How can a nanobody grip a surface crowded with carboxylates? This site on bacterial peptide deformylase, the enzyme that removes the formyl group from new proteins, mixes acidic and polar side chains with small nonpolar patches. A binder has to cover those patches while making up for the water it strips from the charged groups nearby.

The target sequence is: MAILPIRIWGDPVLTRRATAVDRITAEERKLISDMMDTMKAADGAGLAAPQVGVSKRIFVFRRGEELLALINPKITKREGGRKVGNEGCLSIPGVQGKVARHVRVVITGRNEKGKVVEYECEDGDEQGRAATCVQHELDHLDGVLYLDKLVPDTLVWVIEALDEDGEETVVLEETTAEEVKEAYKQRRLPPNVHIPDTLRERIERPESQAARKPIKPKAVKVKA

The starting nanobody is: QVQLQESGGGLVQPGGSLRLSCSASGSDFSRFRMGWYRQALGKQRELVANITSDGKTKYIDSVKGRFTISRDNAKNMVYLQMNSLKPEDTAVYFCNARYISRGFFVELIDYWGQGTQVTVSS

Co-folded model of the target and the binder:
Amino acid sequence: MAILPIRIWGDPVLTRRATAVDRITAEERKLISDMMDTMKAADGAGLAAPQVGVSKRIFVFRRGEELLALINPKITKREGGRKVGNEGCLSIPGVQGKVARHVRVVITGRNEKGKVVEYECEDGDEQGRAATCVQHELDHLDGVLYLDKLVPDTLVWVIEALDEDGEETVVLEETTAEEVKEAYKQRRLPPNVHIPDTLRERIERPESQAARKPIKPKAVKVKA
Amino acid sequence: QVQLQESGGGLVQPGGSLRLSCSASGSDFSRFRMGWYRQALGKQRELVANITSDGKTKYIDSVKGRFTISRDNAKNMVYLQMNSLKPEDTAVYFCNARYISRGFFVELIDYWGQGTQVTVSS
């Protein structure tokens, strides 16, 4: 199947309310299949149709080992209180921040076969971050990004680095949503920000892309 | 969760040999980069050798040709064979497991053992 281009912050489709799906046809089934392949290729936990340029109320996600799809999803129960946790977004690579989400939700919709389904999603050892993920993906369908729900002062650039022994590590550099948005408008992110290779060409200016090399930066002194 | 337990340390004369072992309990040993570090009295902990998940090895210059790191993914074991030991090899040796998760968000996963003493005394 196909790997679809992931839309990056700044694309209007990401801030638009997606349209409900009236009929589930071969077109929607192909889209879902391509979205699952795209999510897997990007090592993602979920992917919403607006992130691949399609303004429809569809997303795919992981629940433990399961790859699932929902069409016209709705959360019907929110339980277990809210817990702060790290989130990132395939449409805003290189940054992550903390958001408070309900730890357990029940979400309904239709699957790719058109059958009504109901999934119980809970963050934890068995399902991973499934509850967080479905809340995150549903927000995408409403044009809401996790940047809009950040716990204050928790947004960071993820910088790939080498420690003093030459071992791979990451450094987290504080930033703000405003700074991130400006970096994306200019298509100039900080050096060595973790960007999947499949997205690099779409994020940076051509002249900056030609100067960048694969992520094995020169030795840098870092504090863990 | 991964728990690391070192063994095989002890007292040895210069020129002698020791084999350190590191037992890893928990899931997914095979995806970790494993390493041996050492810390001599009054000094910072330093890398000695590492081995990637697919078996590539790296050594600091002072141990090349004398030390060999290996792993057995089926048994969740990492070894450091130390030959031609010198007094300057005296240190506490630590096993390390590192994995950088790059999924929904990036996380450095970094586990350390308790250490085992190696003493090379003339």

Residues are numbered sequentially along each chain, without an antibody scheme. At the start, binder R33 in CDR1 forms a salt bridge with target E167, to which binder N50 in CDR2 makes a hydrogen bond. Framework L47 rests on target D165, and CDR3 supplies the other contacts. Every structure here is predicted, and each effect comes from comparing how a model rates the interfaces, with nothing measured.

What happens when the starting design takes R33->K, Y99->R and R102->Y? Computed binding goes down. The pose shifts, and binder K33 pairs with target D163 and D165 in place of E167. Binder N50 also leaves target E167 for D165, while binder R98 loses its salt bridge to target D163. Position 99 has no steady contact either way, and position 102 stays against target H194. The new charge pairs apparently fail to repay the old ones, and the start remains the working design.

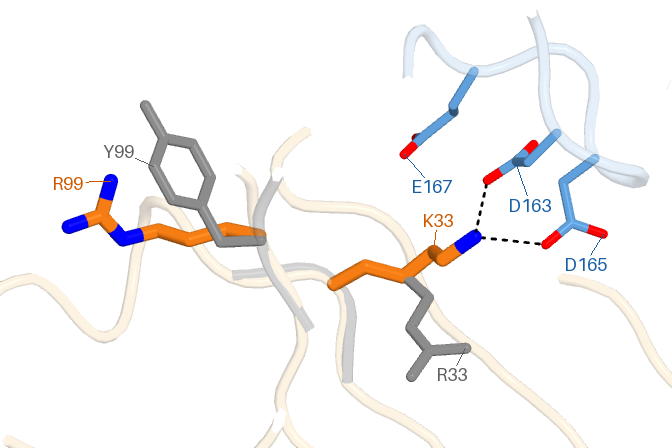
R33->K and Y99->R near target D163, D165 and E167, with the old binder laid onto the new pose, old side chains gray, new ones orange and target residues blue. In every panel, a dashed line is a polar contact in that particular model; the description keeps to bonds found in a majority of the models.

How does R102->Y fare alongside R33->S? Predicted binding is far weaker, and the variant cannot be placed reliably on the target. Serine is short and uncharged, so it cannot reproduce the salt bridge to target E167. That is a plausible cause, though both substitutions come together.

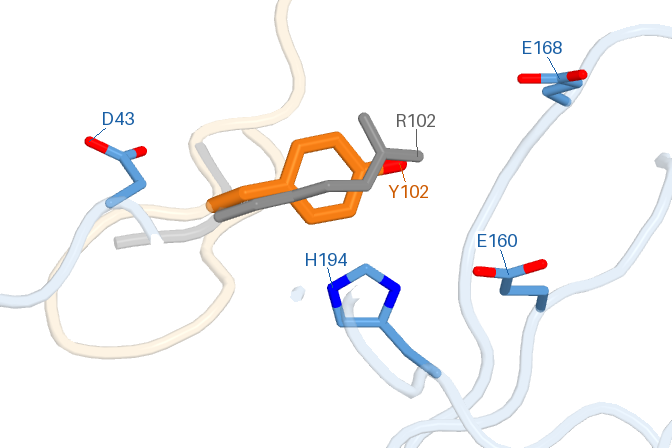
R102->Y with target D43, E160, E168 and H194.

And if R102->Y is combined with F105->Y and I109->L? Predicted affinity increases, and this variant becomes the working design. Binder Y102 lies against target H194, as the arginine does, and binder Y105 keeps the phenylalanine's contacts with target N86 and Q96. Neither residue at position 109 touches the target steadily. Tyrosine offers a ring for packing and a hydroxyl that may suit these polar neighbours, but the unchanged contacts do not reveal which substitution helps.

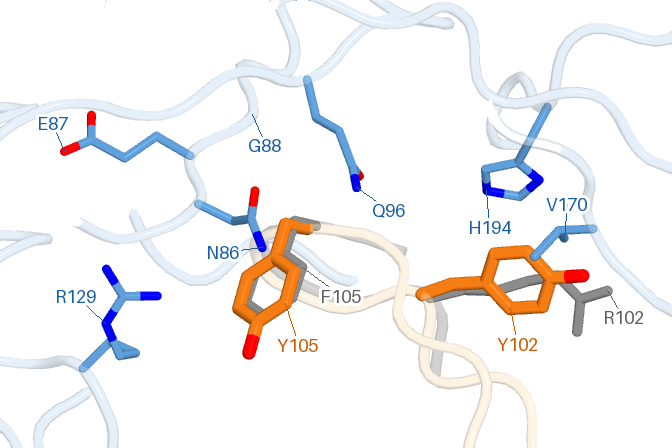
F105->Y and R102->Y with target N86, Q96 and H194.

What follows from I100->N with Y102->T? The variant underperforms badly in silico, with no dependable pose. In the working design, binder I100 lies along target E168, T169 and V170. Asparagine puts a water-seeking amide on that strand, while threonine removes the ring beside target H194. Either change could undermine the packing.

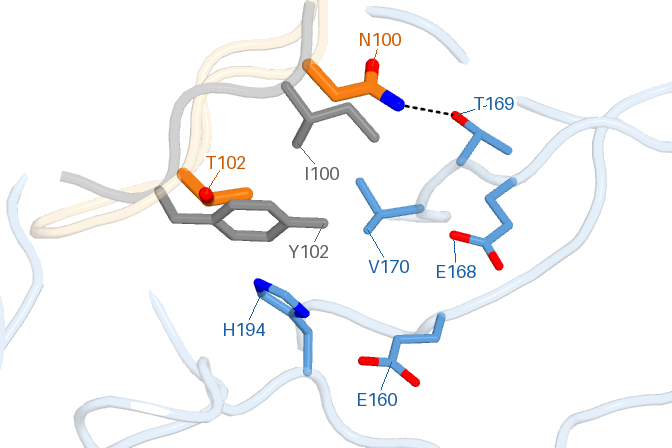
I100->N and Y102->T with target E168, T169, V170 and H194.

What do two nonpolar replacements, Y102->V and L108->I, do? Computed binding drops steeply, and the binder's placement becomes uncertain. Binder L108 only grazes target T169, V170 and V222, and isoleucine is its isomer. Losing the tyrosine's reach toward target H194 seems the likelier cause, although it is not isolated.

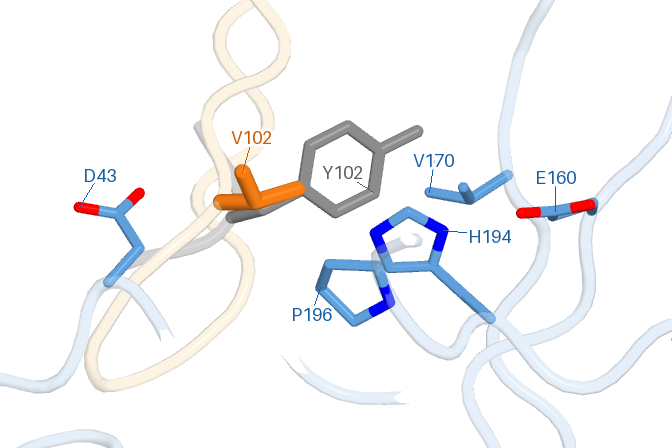
Y102->V with target V170, H194 and P196.

How does the working design respond to I100->L and L108->P? Predicted affinity decreases greatly. Binder L100 keeps target T169 and V170 but loses E168, and binder P108 settles on target V170. Binder R98 also loses a hydrogen bond to the backbone of target E168. New salt bridges, from binder R33 to target D163 and binder R98 to target E164, do not rescue the variant. Altered branching or proline's rigid backbone may spoil the fit along the strand.

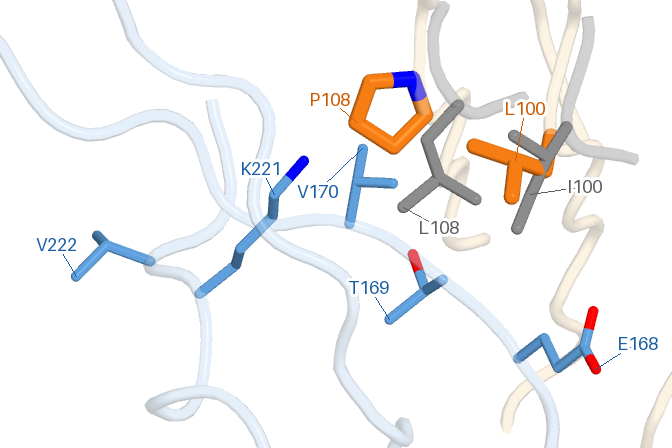
I100->L and L108->P with target E168, T169 and V170.

What if L108->P comes with Y102->V instead? Predicted binding is much weaker, and no trustworthy pose emerges. Valine offers target H194 less surface, and proline restricts the shapes CDR3 can adopt. Even a residue at the fringe of an interface might matter by positioning its neighbours.

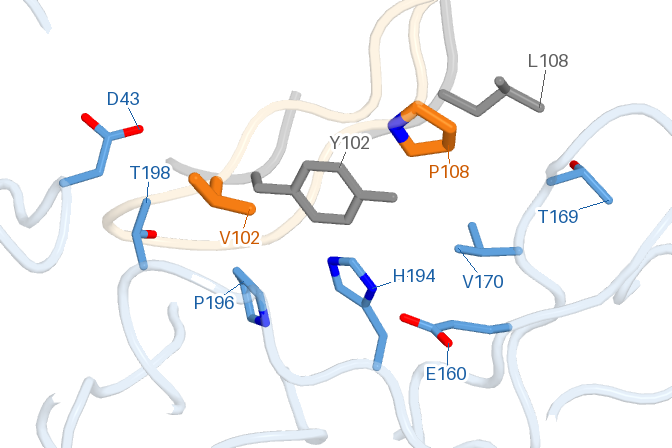
Y102->V and L108->P with target T169, V170 and H194.

Where do R98->G and F104->Y lead? Computed binding falls sharply, leaving no reliable complex to inspect. Glycine cannot replace the links from binder R98 to target D163 and the E168 backbone. In the working design, binder F104 nestles among target A45, E87, T132 and H136, with a backbone hydrogen bond to target G88. An added hydroxyl might crowd that pocket, but its effect cannot be separated from the arginine's loss.

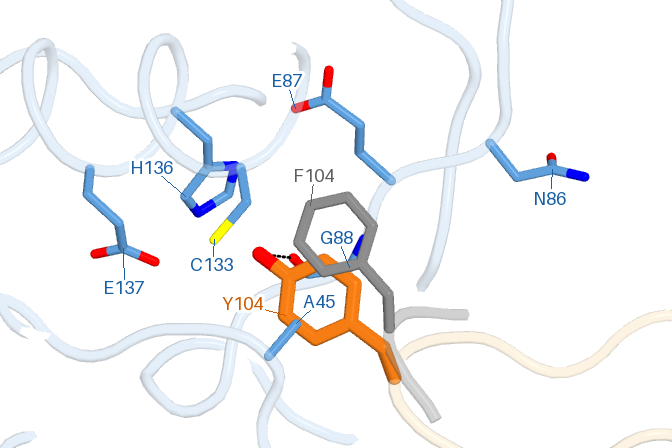
F104->Y with target A45, E87, G88 and H136.

What is the effect of Y102->I with F104->E? The variant underperforms by a wide margin in silico. Binder I102 still meets target H194, but the pose shifts. Binder E104 lies against target G44, A45 and L90 and hydrogen-bonds to the A45 backbone, abandoning target E87, G88, T132 and H136. Binder N50 also loses target E167. A carboxylate probably makes a poor substitute for a buried ring, especially beside the target's own E87.

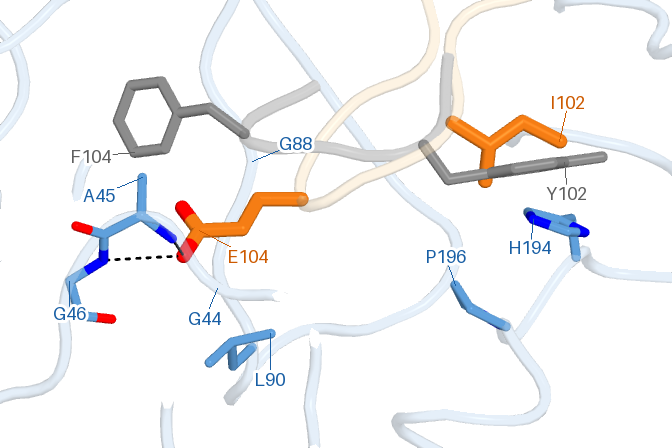
F104->E and Y102->I with target G44, A45, L90 and H194.

What about R33->K and D54->E, which both preserve charge? Computed binding goes up, and both substitutions join the working design. Binder K33 keeps the salt bridge to target E167 without the arginine's packing, and binder L47 gains a backbone hydrogen bond to target D165. Position 54 has no steady contact before or after. The acidic stretch may sit more comfortably against the framework, though neither substitution can claim the credit alone. The same lysine pairs differently in the first variant, so its behaviour appears to depend on context.

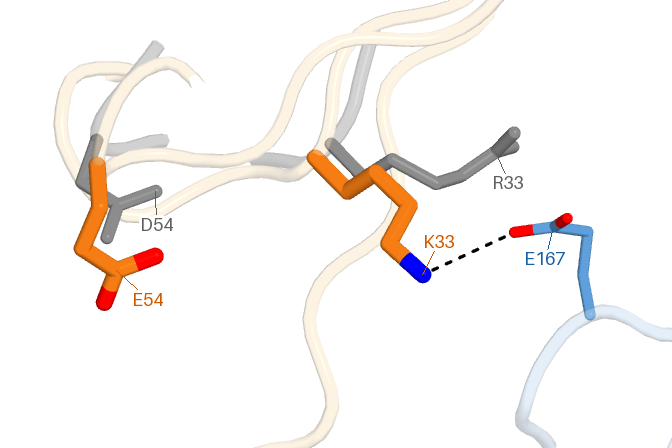
R33->K and D54->E with target E167.

How do I100->T and F104->V compare with this working design? Predicted affinity is far lower. Binder T100 hydrogen-bonds to target T169 but gives up E168 and V170, and binder V104 rests only on target G88. The pose shifts, with binder K33 moving from target E167 to D163 and D165. The smaller side chains seem to surrender more packing than a new hydrogen bond can replace.

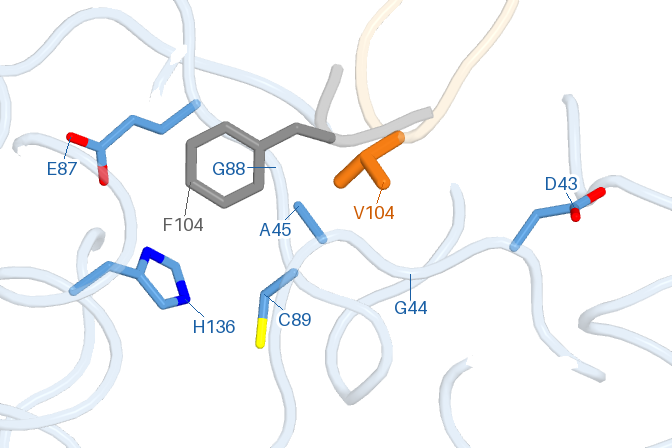
F104->V with target A45, E87, G88 and H136.

What comes of K33->T with Y105->V? Predicted binding weakens greatly, and the model settles on no clear pose. Threonine removes the charge that pairs with target E167, and valine removes the ring that now spans target N86, E87 and Q96. Disturbing separate parts of the interface together probably explains the result, in unknown proportions.

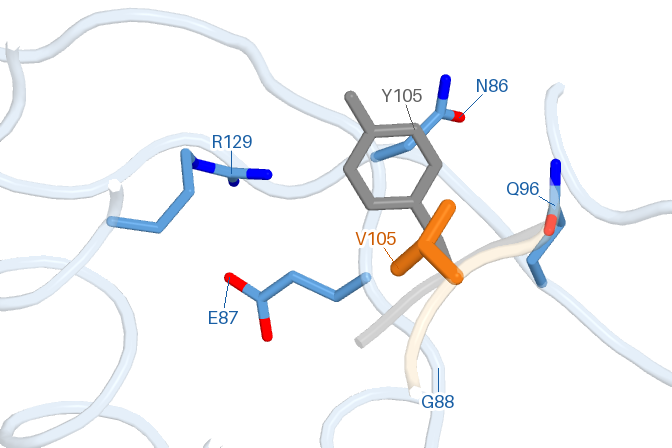
Y105->V with target N86, E87 and Q96.

How does the design fare with G103->L and Y105->H? Computed binding goes down a long way. Binder G103 merely brushes target D43, whereas L103 presses against target G44 and A45. Binder H105 keeps the tyrosine's partners, and binder F104 adds target C133. These contacts do not explain the loss. One possibility is that the loop needs glycine's backbone freedom next to F104.

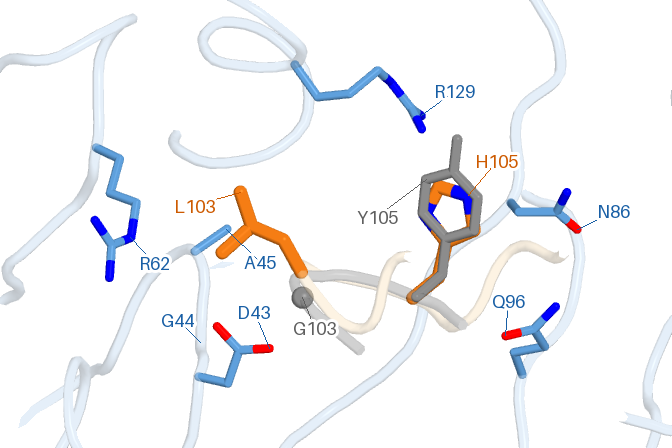
Y105->H and G103->L with target G44, A45, N86 and Q96.

What do Y102->V and L108->P do now that the binder carries K33 and E54? The pair again underperforms severely in silico, without a credible pose. It replaces the ring against target H194 and a leucine that skims target T169 and V170. The changes in CDR1 and CDR2 evidently do not offset this disturbance of CDR3.

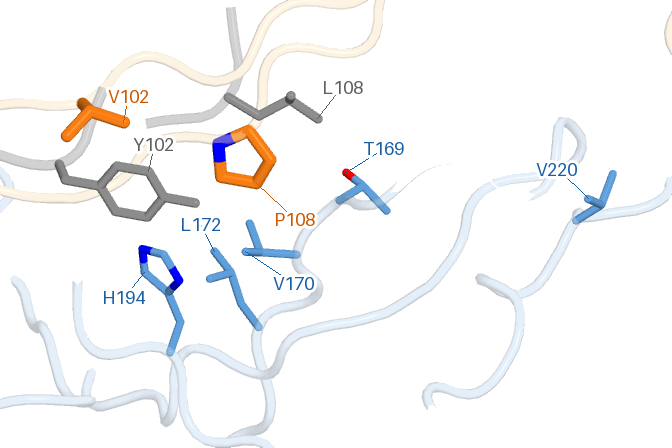
L108->P and Y102->V with target T169, V170 and H194.

What happens with the larger side chains of Y105->W and V106->L? Predicted affinity decreases. Binder W105 keeps target N86 and reaches R129 but leaves E87 and Q96. Binder L106 preserves the valine's backbone hydrogen bond to target Q96 and its packing against target V158 and V170. Although binder Y102 gains contacts, binder F104 loses target T132, suggesting that extra bulk nudges the neighbouring ring in its pocket.

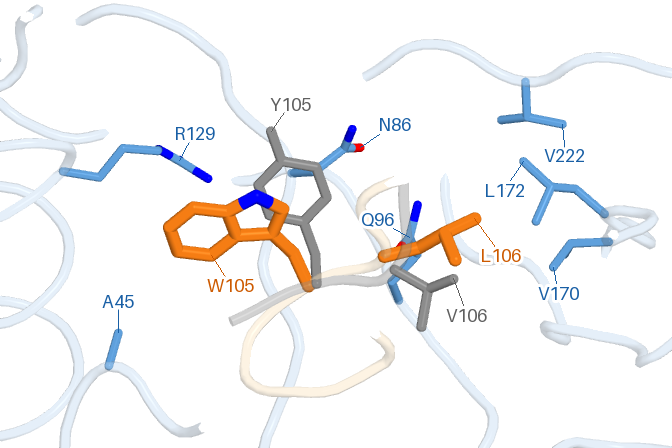
Y105->W and V106->L with target N86, Q96, R129 and V170.

What is the result of Y102->T with F104->P? Predicted binding is very much weaker. Binder T102 loses target H194 and only brushes D43, while binder P104 makes glancing contact with target D43, A45, G88 and C89. Proline has neither an aromatic ring nor a backbone NH, and the hydrogen bond to target G88 disappears. Binder I100 and V106 both lose target V170, so the disruption appears to spread along the loop.

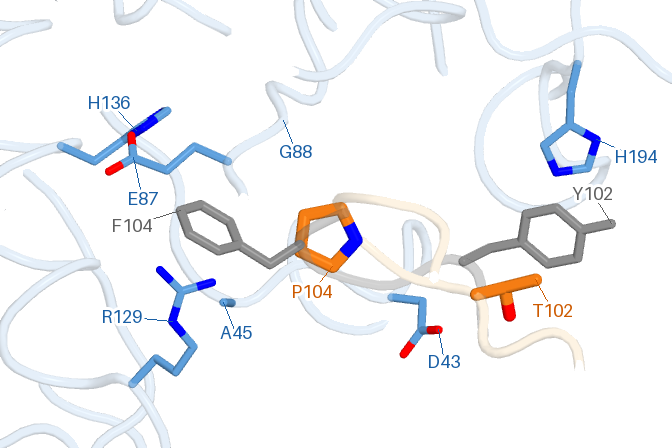
F104->P and Y102->T with target D43, A45, G88 and H194.

How do K33->L, N50->D and Y102->E affect the working design? Computed binding plunges, and the variant has no reliable pose. Leucine cannot form the salt bridge to target E167, and aspartate turns a hydrogen-bond partner of that residue into a like charge. Glutamate replaces the ring at target H194 with yet another acid. Repulsion from this acidic site is a reasonable inference.

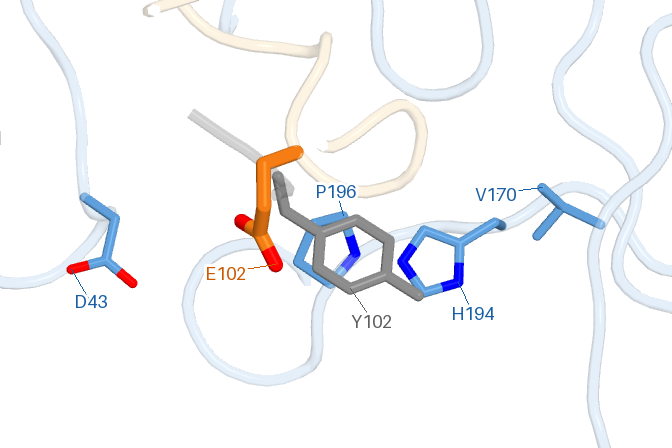
Y102->E with target D43, V170, H194 and P196.

The best design overall carries R33->K, D54->E, R102->Y, F105->Y and I109->L. Its predicted binding is far stronger than that of the start, and its interface is modelled with confidence.

Its sequence is: QVQLQESGGGLVQPGGSLRLSCSASGSDFSRFKMGWYRQALGKQRELVANITSEGKTKYIDSVKGRFTISRDNAKNMVYLQMNSLKPEDTAVYFCNARYISYGFYVELLDYWGQGTQVTVSS

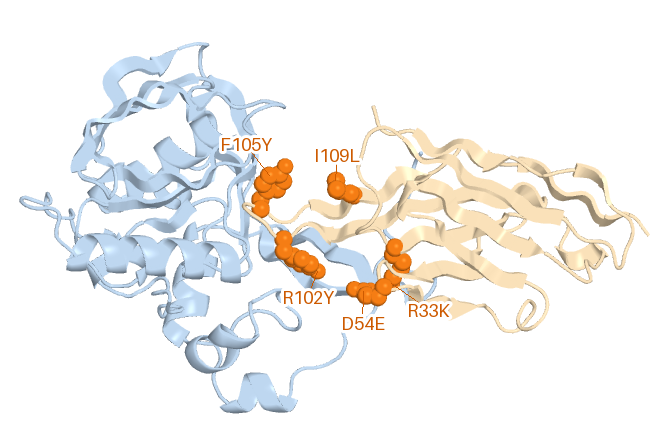
The whole final complex, with the target pale blue, the binder pale orange and side chains that differ from the start as orange spheres.

The predictions favor a binder that meets the target's acidic stretch with well-placed cations and hydrogen bonds. Binder K33 and K58 form salt bridges with target E167, supported by the neutral amide of binder N50. Binder R98 holds target D163 and the E168 backbone, and the backbone of binder L47 engages target D165.

In CDR3, they favor closely fitted nonpolar and aromatic side chains. Binder I100 lies along target E168 to V170, and Y102 rests against target H194. Binder F104 fills the pocket of target A45, E87, T132 and H136, Y105 spans target N86, E87 and Q96, and V106 covers target V158 and V170. The backbones of binder F104 and V106 add hydrogen bonds to target G88 and Q96, respectively.

Because every variant combines substitutions, the cautions about single positions remain inferences. The predictions argue against removing positive charge at binder positions 33 or 98, placing acids at 50, 102 or 104, and trading the CDR3 rings for small side chains. They also disfavor variants that replace I100 or G103, enlarge positions 105 and 106 together, or put proline into the loop, even when new contacts appear.